# Reading an antibody interface with cystatin-B

The target was cystatin-B, a cysteine protease inhibitor, from a cyprinoid fish. The binder was an antibody Fv, numbered sequentially along each chain.

Target sequence: MPGGFTSVRPVTPEVTNICLKVKSDIEEKAGTNFEVYTPLSFASQVVQGTNYRVKVNVGGDACVHAMIFEALPVYGGKLTVTRVQYPKSLCDPLIRF

Starting antibody: VH: EVQLVESGGGLVQPGGSLRLSCAASGFTFSKYNIHWVRQAPGKGLEWVASINPKRGTTSYADSVKGRFTISADTSKNTAYLQMNSLRAEDTAVYYCARNNPRLPGPLFAYWGQGTLVTVSS VL: DIQMTQSPSSLSASVGDRVTITCRASQSVSSFLAWYQQKPGKAPKLLIYSASTLASGVPSRFSGSRSGTDFTLTISSLQPEDFATYYCQQTDSDNPLLATFGQGTKVEIK

This is the structural model for those sequences.
């Protein structure tokens, strides 16, 4: 079996930057432009690259959950938003898609 | 004041085409999704199409895919619904609506007054 | 696809009555459900979002709640101006670009 996702933990500067880089891609899949966009928490999974499951607050109790794949450096480290769940509440657990 | 004004409705024969316009004012047009929602006489509301004017991304209800095209011209603050291959079941009042991105989900917080499209022989 | 079933399709009630309208999802969905009021010849008006939060300017006699896949709109004391058709609208969080309305509930004042 491939490695599972880590426990959920607060975003790091690196994960925050990843979320900011893909904001427009997340907005496209969510169907709105977010005026508030505050990454909160994440879990990660090592595959051939890294999957990030992220929770981003988008104002009040509303969040977006996203899956972001970061390719290995040998493949350019490209970021791809593979899935978005929106709207989610702040208390909705960041679970497998 | 947020305003949405629909125009372009009218009588058209089956198989015909019609283009609706939604003129927007009172907000930065490119920052908000624009939606078309229709209501057949005596019937309920049916979402039709949506556009993100900034990215040009669109979505459509299955009932209109391949026949209707939503578009936006940010220089004119106007969204359009090009309706082709019209059928009698497309007869409805067509509303233009805008979301409120501070509220969760695609909520239709602002509505125009609608424009009637009648598809009849 | 998620389907929303509203019940009843219509009802008659007297001024002062407590009125309850239900919107049931065909499967488990997000808590982000909205209610709209539409008076004859007018565009719909947003009443409630996120299942239970009143939109700005909406009277406190309106309330919303959720139990599982059932969402409820309640008018605690019906007023003459509440004669209207009410629609629920839900968003599938897995398909955020899609919006689905219930079939509507017509409220008639006796």

The site included a helix and adjoining loop, target Ser24 to Val36, and a strand and loop, target Arg83 to Ser89. Every structure, gain and loss described here is a computational estimate, not a measurement. Each design was compared with its parent, the best design up to that point.

## 1. Light-chain Phe32Trp

With light-chain Phe32Trp, predicted binding improved. In CDR-L1, phenylalanine had rested against target Pro87, Lys88 and Ser89. Tryptophan kept those contacts and added a hydrogen bond to the Pro87 backbone. Its ring NH, which phenylalanine lacks, probably explained the gain. This design became the parent.

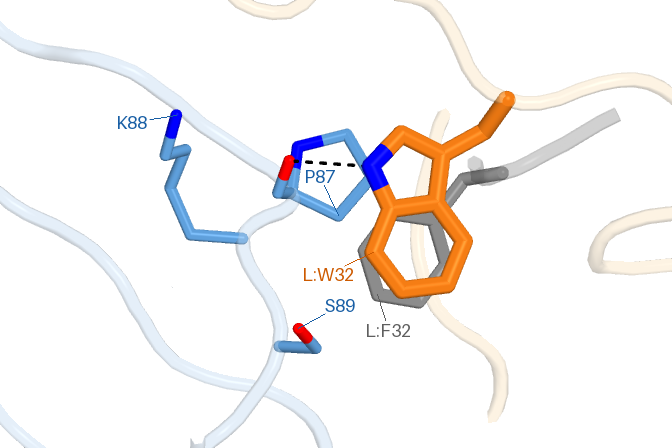
Light-chain Phe32Trp beside target Pro87, Lys88 and Ser89, with the old side chain gray, the new one orange and target residues blue. Each close-up shows one of several predicted models, with close polar atoms joined by dashes; only those that persist from model to model count as bonds in the text.

## 2. Heavy-chain Lys54Asn + Pro101Phe

Our model estimated that heavy-chain Lys54Asn + Pro101Phe diminished binding. In CDR-H2, Lys54 had lacked a lasting contact, and asparagine only grazed target Asn33. In CDR-H3, phenylalanine lay more firmly against target Glu35 than proline had. Despite new bonds elsewhere, heavy-chain Lys31 and Thr57 lost their hydrogen bonds to target Asn33 and Glu28, respectively, which may have outweighed the gains.

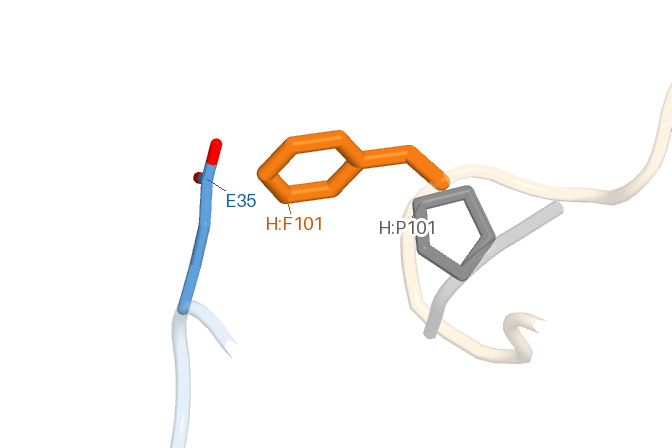
Heavy-chain Pro101Phe near target Glu35, with the old binder laid onto the new pose.

## 3. Heavy-chain Thr57Val + light-chain Pro96Ser

Heavy-chain Thr57Val + light-chain Pro96Ser was predicted to make the binder far less potent than the parent. Valine lacks threonine's hydroxyl, and the CDR-H2 hydrogen bond to target Glu28 disappeared, as did heavy-chain Arg55's salt bridge to it. In CDR-L3, Pro96 had nestled against target Ala30 and Tyr86. Serine still met Tyr86 but traded packing against Ala30 for a bond to its backbone. Either edit could have been responsible.

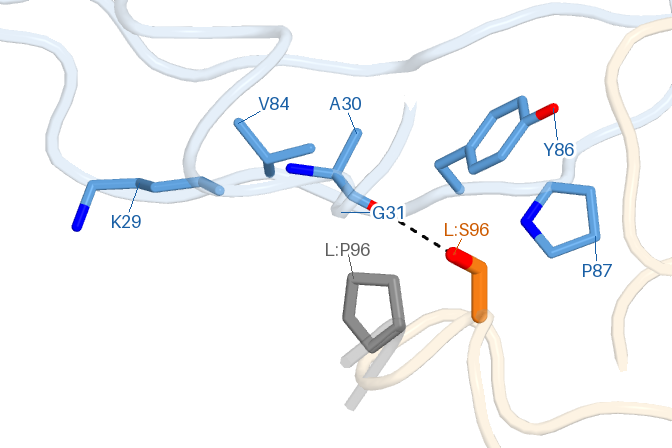
Light-chain Pro96Ser among target Lys29, Ala30, Gly31, Val84, Tyr86 and Pro87.

## 4. Heavy-chain Leu103Tyr + light-chain Pro96Leu

As for heavy-chain Leu103Tyr + light-chain Pro96Leu, predicted binding suffered badly. In the parent, Leu103 in CDR-H3 had brushed target Tyr86, which Pro96 also contacted. Larger side chains at both positions may have crowded it, but the complex could not be modelled reliably enough to tell.

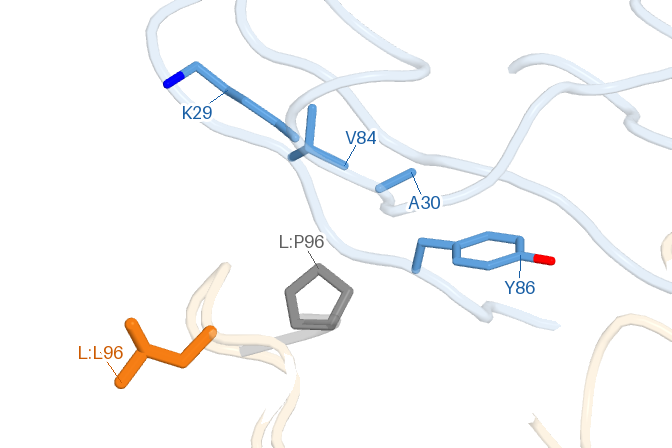
Light-chain Pro96Leu laid onto the earlier design's pose, near target Lys29, Ala30, Val84 and Tyr86.

## 5. Heavy-chain Asn33Tyr + light-chain Asp94Asn

Our model estimated that heavy-chain Asn33Tyr + light-chain Asp94Asn boosted binding. In CDR-H1, asparagine had hydrogen-bonded to the target Gly31 backbone. Tyrosine instead covered target Gly31, Thr32 and Asn33 and bonded to the Glu27 backbone, while neighboring heavy-chain Tyr32 gained a bond to target Glu35. In CDR-L3, Asn94 kept the hydrogen bond to target Gln85 but gave up the salt bridge with Arg83.

A flat ring plausibly suited the exposed backbone around glycine, although neither edit was tested alone. Both were carried forward in the new parent.

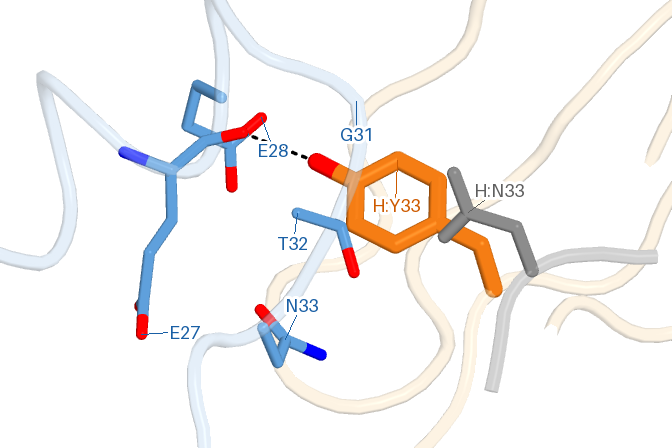
Heavy-chain Asn33Tyr with target Glu27, Glu28, Gly31, Thr32 and Asn33.

## 6. Light-chain Pro96Arg

Light-chain Pro96Arg left the binder much less potent than the parent in the prediction. Arginine lost proline's contacts with target Ala30 and Tyr86 and found no lasting replacement. Heavy-chain Tyr33 and light-chain Ser93 also lost bonds to the target backbone. A long, charged side chain apparently could not stand in for the compact ring.

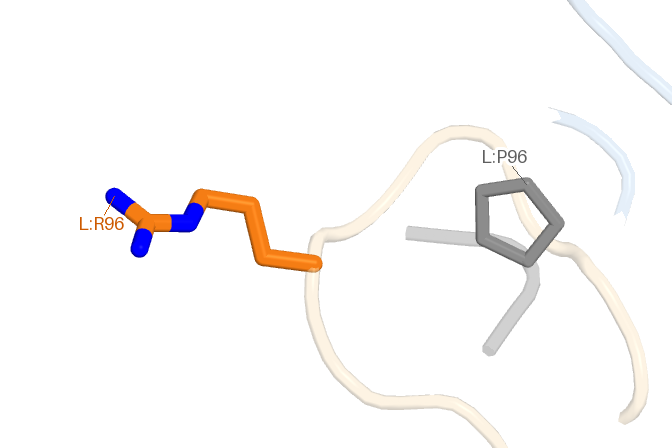
Light-chain Pro96Arg, with the old binder laid onto the new pose and no target residue close enough to draw.

## 7. Heavy-chain Pro101Ile

With heavy-chain Pro101Ile, computed binding declined. Both residues lay against target Glu35, but heavy-chain Tyr32 lost its bond to that glutamate, and heavy-chain Tyr33 lost contact with target Asn33. Since the design carrying phenylalanine here also fell back, proline may have helped by shaping CDR-H3 and accommodating its neighbors.

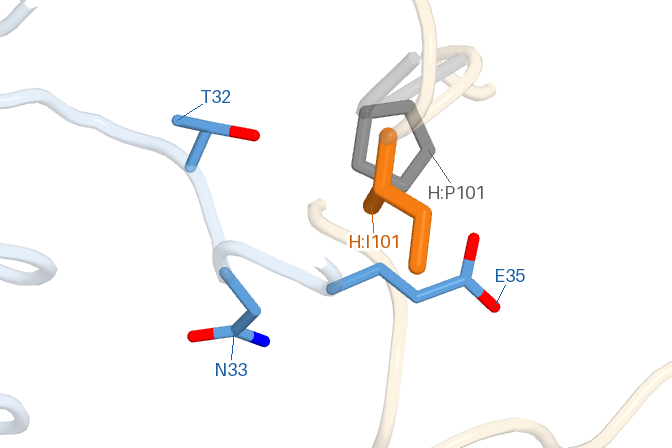
Heavy-chain Pro101Ile beside target Thr32, Asn33 and Glu35.

## 8. Heavy-chain Arg55Ser + light-chain Ser93Asp

The model estimated that heavy-chain Arg55Ser + light-chain Ser93Asp weakened binding. From CDR-H2, arginine had formed salt bridges with target Asp25 and Glu28 and bonded to the Ser24 backbone. Serine managed only a hydrogen bond to Glu28. In CDR-L3, Asp93 kept the backbone pairing with target Tyr86 and gained a salt bridge with Lys88, but lost serine's bond to the Pro87 backbone. The new charge pair seemingly did not repay these losses.

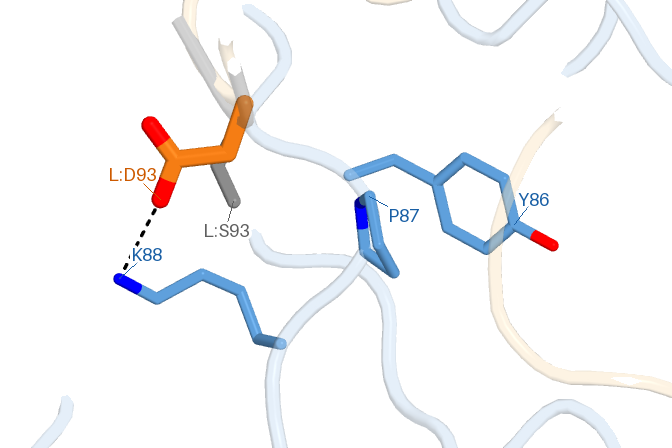
Light-chain Ser93Asp with target Tyr86, Pro87 and Lys88.

## 9. Light-chain Asp92Gly

Light-chain Asp92Gly was expected to render the binder less potent than the parent. Both residues only skimmed target Tyr86, so the contacts did not explain the decline. Glycine may have made CDR-L3 too flexible.

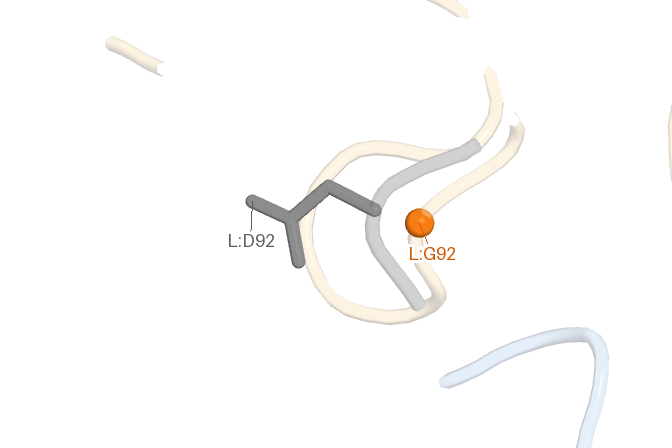
Light-chain Asp92Gly, with no target residue close enough to draw.

## 10. Heavy-chain Pro104Leu + Gly105Phe

In the case of heavy-chain Pro104Leu + Gly105Phe, predicted binding fell sharply. In CDR-H3, Pro104 had touched target Pro87, and the Gly105 backbone had bonded to target Tyr86. Now Phe105 met Pro87, while Leu104 took over the Tyr86 bond and reached target Val58, Gly59 and Ala62. Meanwhile, heavy-chain Tyr32 and Tyr33 lost their hydrogen bonds to the target. The added bulk probably rearranged the loop at the expense of the wider interface.

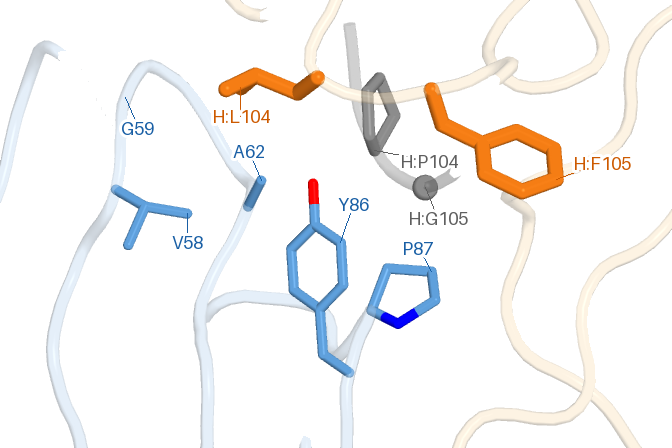
Heavy-chain Pro104Leu + Gly105Phe with target Val58, Gly59, Ala62, Tyr86 and Pro87.

## 11. Light-chain Leu97Asn

Our model estimated that light-chain Leu97Asn greatly diminished binding. Leucine had lightly touched target Glu28 through Gly31, whereas asparagine made no persistent contact. Light-chain Ser93 and Asn94 also lost their bonds to target Pro87 and Gln85, respectively. Despite its light touch, the nonpolar leucine may have held CDR-L3 in position.

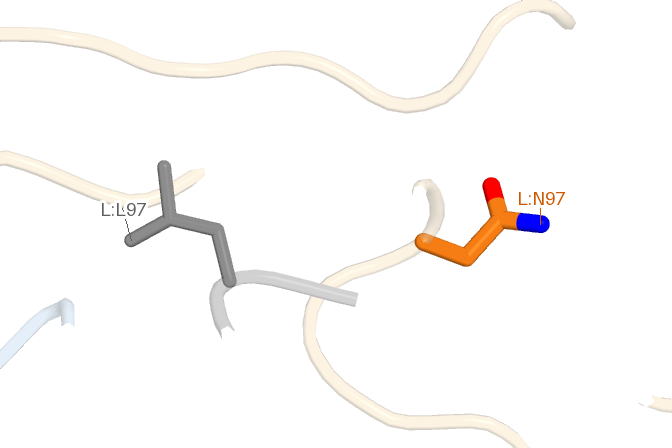
Light-chain Leu97Asn, with the old binder laid onto the new pose and no target residue close enough to draw.

## 12. Light-chain Pro96Val

Light-chain Pro96Val was predicted to leave the binder far less potent than the parent. Valine preserved the contacts with target Ala30 and Tyr86, though heavy-chain Tyr33 lost its bond to the target Glu27 backbone. Those contacts hardly explained so large a drop. Together with the serine, leucine and arginine designs, this suggested that proline's constraint on the backbone mattered beyond its nonpolar surface.

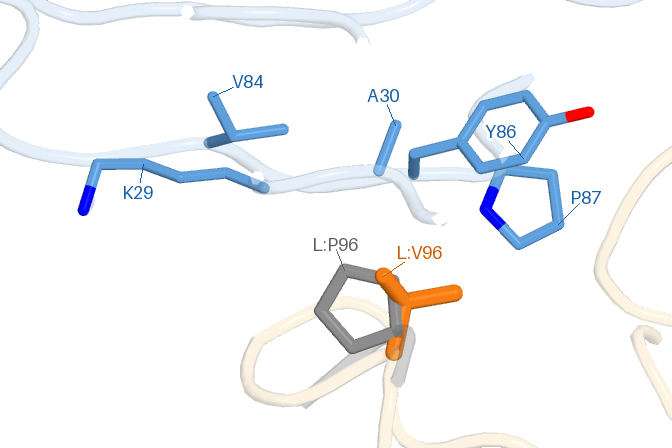
Light-chain Pro96Val among target Lys29, Ala30, Val84, Tyr86 and Pro87.

## 13. Heavy-chain Gly105Tyr + light-chain Ser93Gly

With heavy-chain Gly105Tyr + light-chain Ser93Gly, computed binding suffered severely. Both original residues had used their backbones to bond to target Tyr86, and Ser93 had also bonded to the Pro87 backbone. No trustworthy arrangement emerged for the edited complex. Crowding in CDR-H3, loosening of CDR-L3, or both could have disturbed the hold on Tyr86.

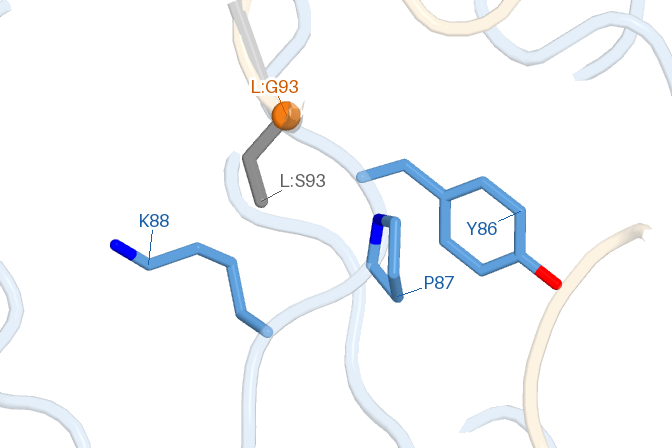
Light-chain Ser93Gly near target Tyr86, Pro87 and Lys88.

## 14. Heavy-chain Arg55Leu

The model estimated that heavy-chain Arg55Leu reduced binding. Leucine still leaned on target Glu28, but lost the salt bridges with Asp25 and Glu28 and the bond to the Ser24 backbone. Consistent with the serine design, this single edit suggested that the acidic helix face favored a long, positively charged partner.

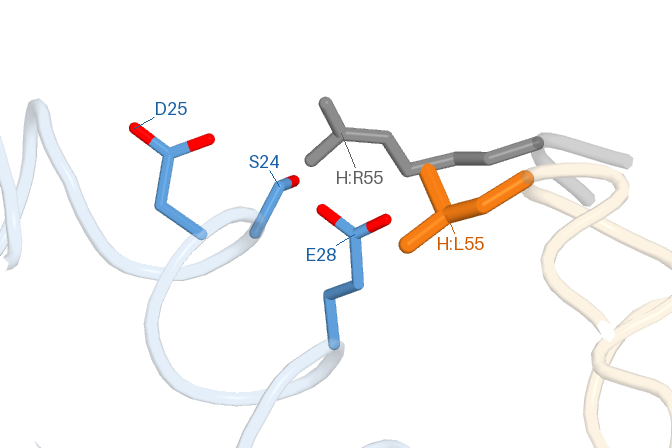
Heavy-chain Arg55Leu beside target Ser24, Asp25 and Glu28.

## 15. Heavy-chain Ser30Arg + Pro106Ile

Heavy-chain Ser30Arg + Pro106Ile was predicted to render the binder more potent than the parent. In CDR-H1, arginine merely grazed target Asn33, as serine had. In CDR-H3, isoleucine settled against target Gly31 and Thr32, where proline had made no lasting contact. Heavy-chain Leu103 gained a backbone bond to target Tyr86, although heavy-chain Tyr33 lost its bond to target Glu27. The new packing offered a plausible explanation, but the edits were not separated. Both were kept.

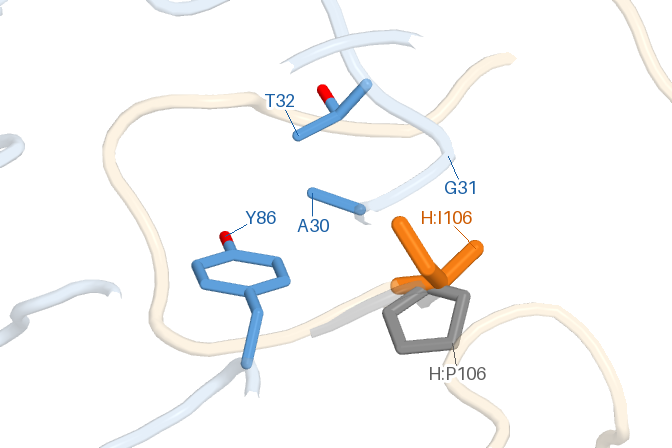
Heavy-chain Pro106Ile with target Ala30, Gly31, Thr32 and Tyr86.

## The final antibody and what the target favored

Design 15 was the best overall, with a confidently modelled interface and far better predicted binding than the start. It carried heavy-chain Ser30Arg + Asn33Tyr + Pro106Ile and light-chain Phe32Trp + Asp94Asn.

Final antibody: VH: EVQLVESGGGLVQPGGSLRLSCAASGFTFRKYYIHWVRQAPGKGLEWVASINPKRGTTSYADSVKGRFTISADTSKNTAYLQMNSLRAEDTAVYYCARNNPRLPGILFAYWGQGTLVTVSS VL: DIQMTQSPSSLSASVGDRVTITCRASQSVSSWLAWYQQKPGKAPKLLIYSASTLASGVPSRFSGSRSGTDFTLTISSLQPEDFATYYCQQTDSNNPLLATFGQGTKVEIK

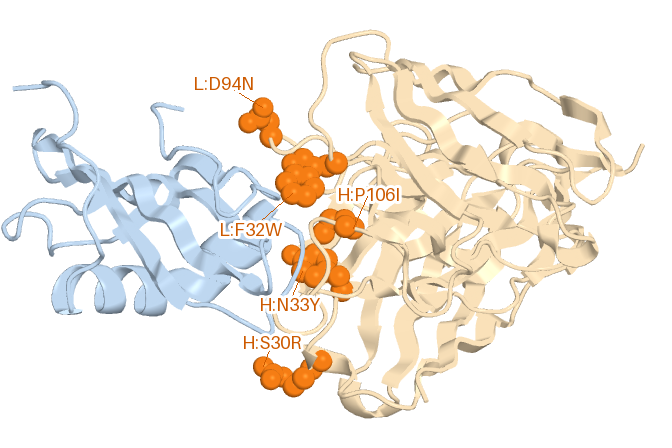
The whole final complex, with the target pale blue, the binder pale orange and side chains that differ from the start as orange spheres.

The predictions favored distinct chemistry on each patch. Target Asp25 and Glu28 suited a positive heavy-chain Arg55, accompanied by the hydroxyl of heavy-chain Thr57, while target Glu35 was met by heavy-chain Tyr32 and Arg102. Target Gly31 to Asn33 accepted aromatic and nonpolar cover from heavy-chain Tyr33 and Ile106, though each arrived with another edit. Target Pro87 to Ser89 favored light-chain Trp32, a broad ring able to donate a hydrogen bond. Target Tyr86 was held by backbone bonds from CDR-H3 and light-chain Ser93, with light-chain Pro96 alongside.

Above all, the predictions favored keeping light-chain Pro96 and a nonpolar light-chain Leu97. They also argued against replacing heavy-chain Pro101, putting glycine at light-chain 92, removing the charge at heavy-chain 55 and, on the evidence of paired edits, adding bulk at heavy-chain 103 to 105. New contacts tended to help when the surrounding loops kept their existing hold.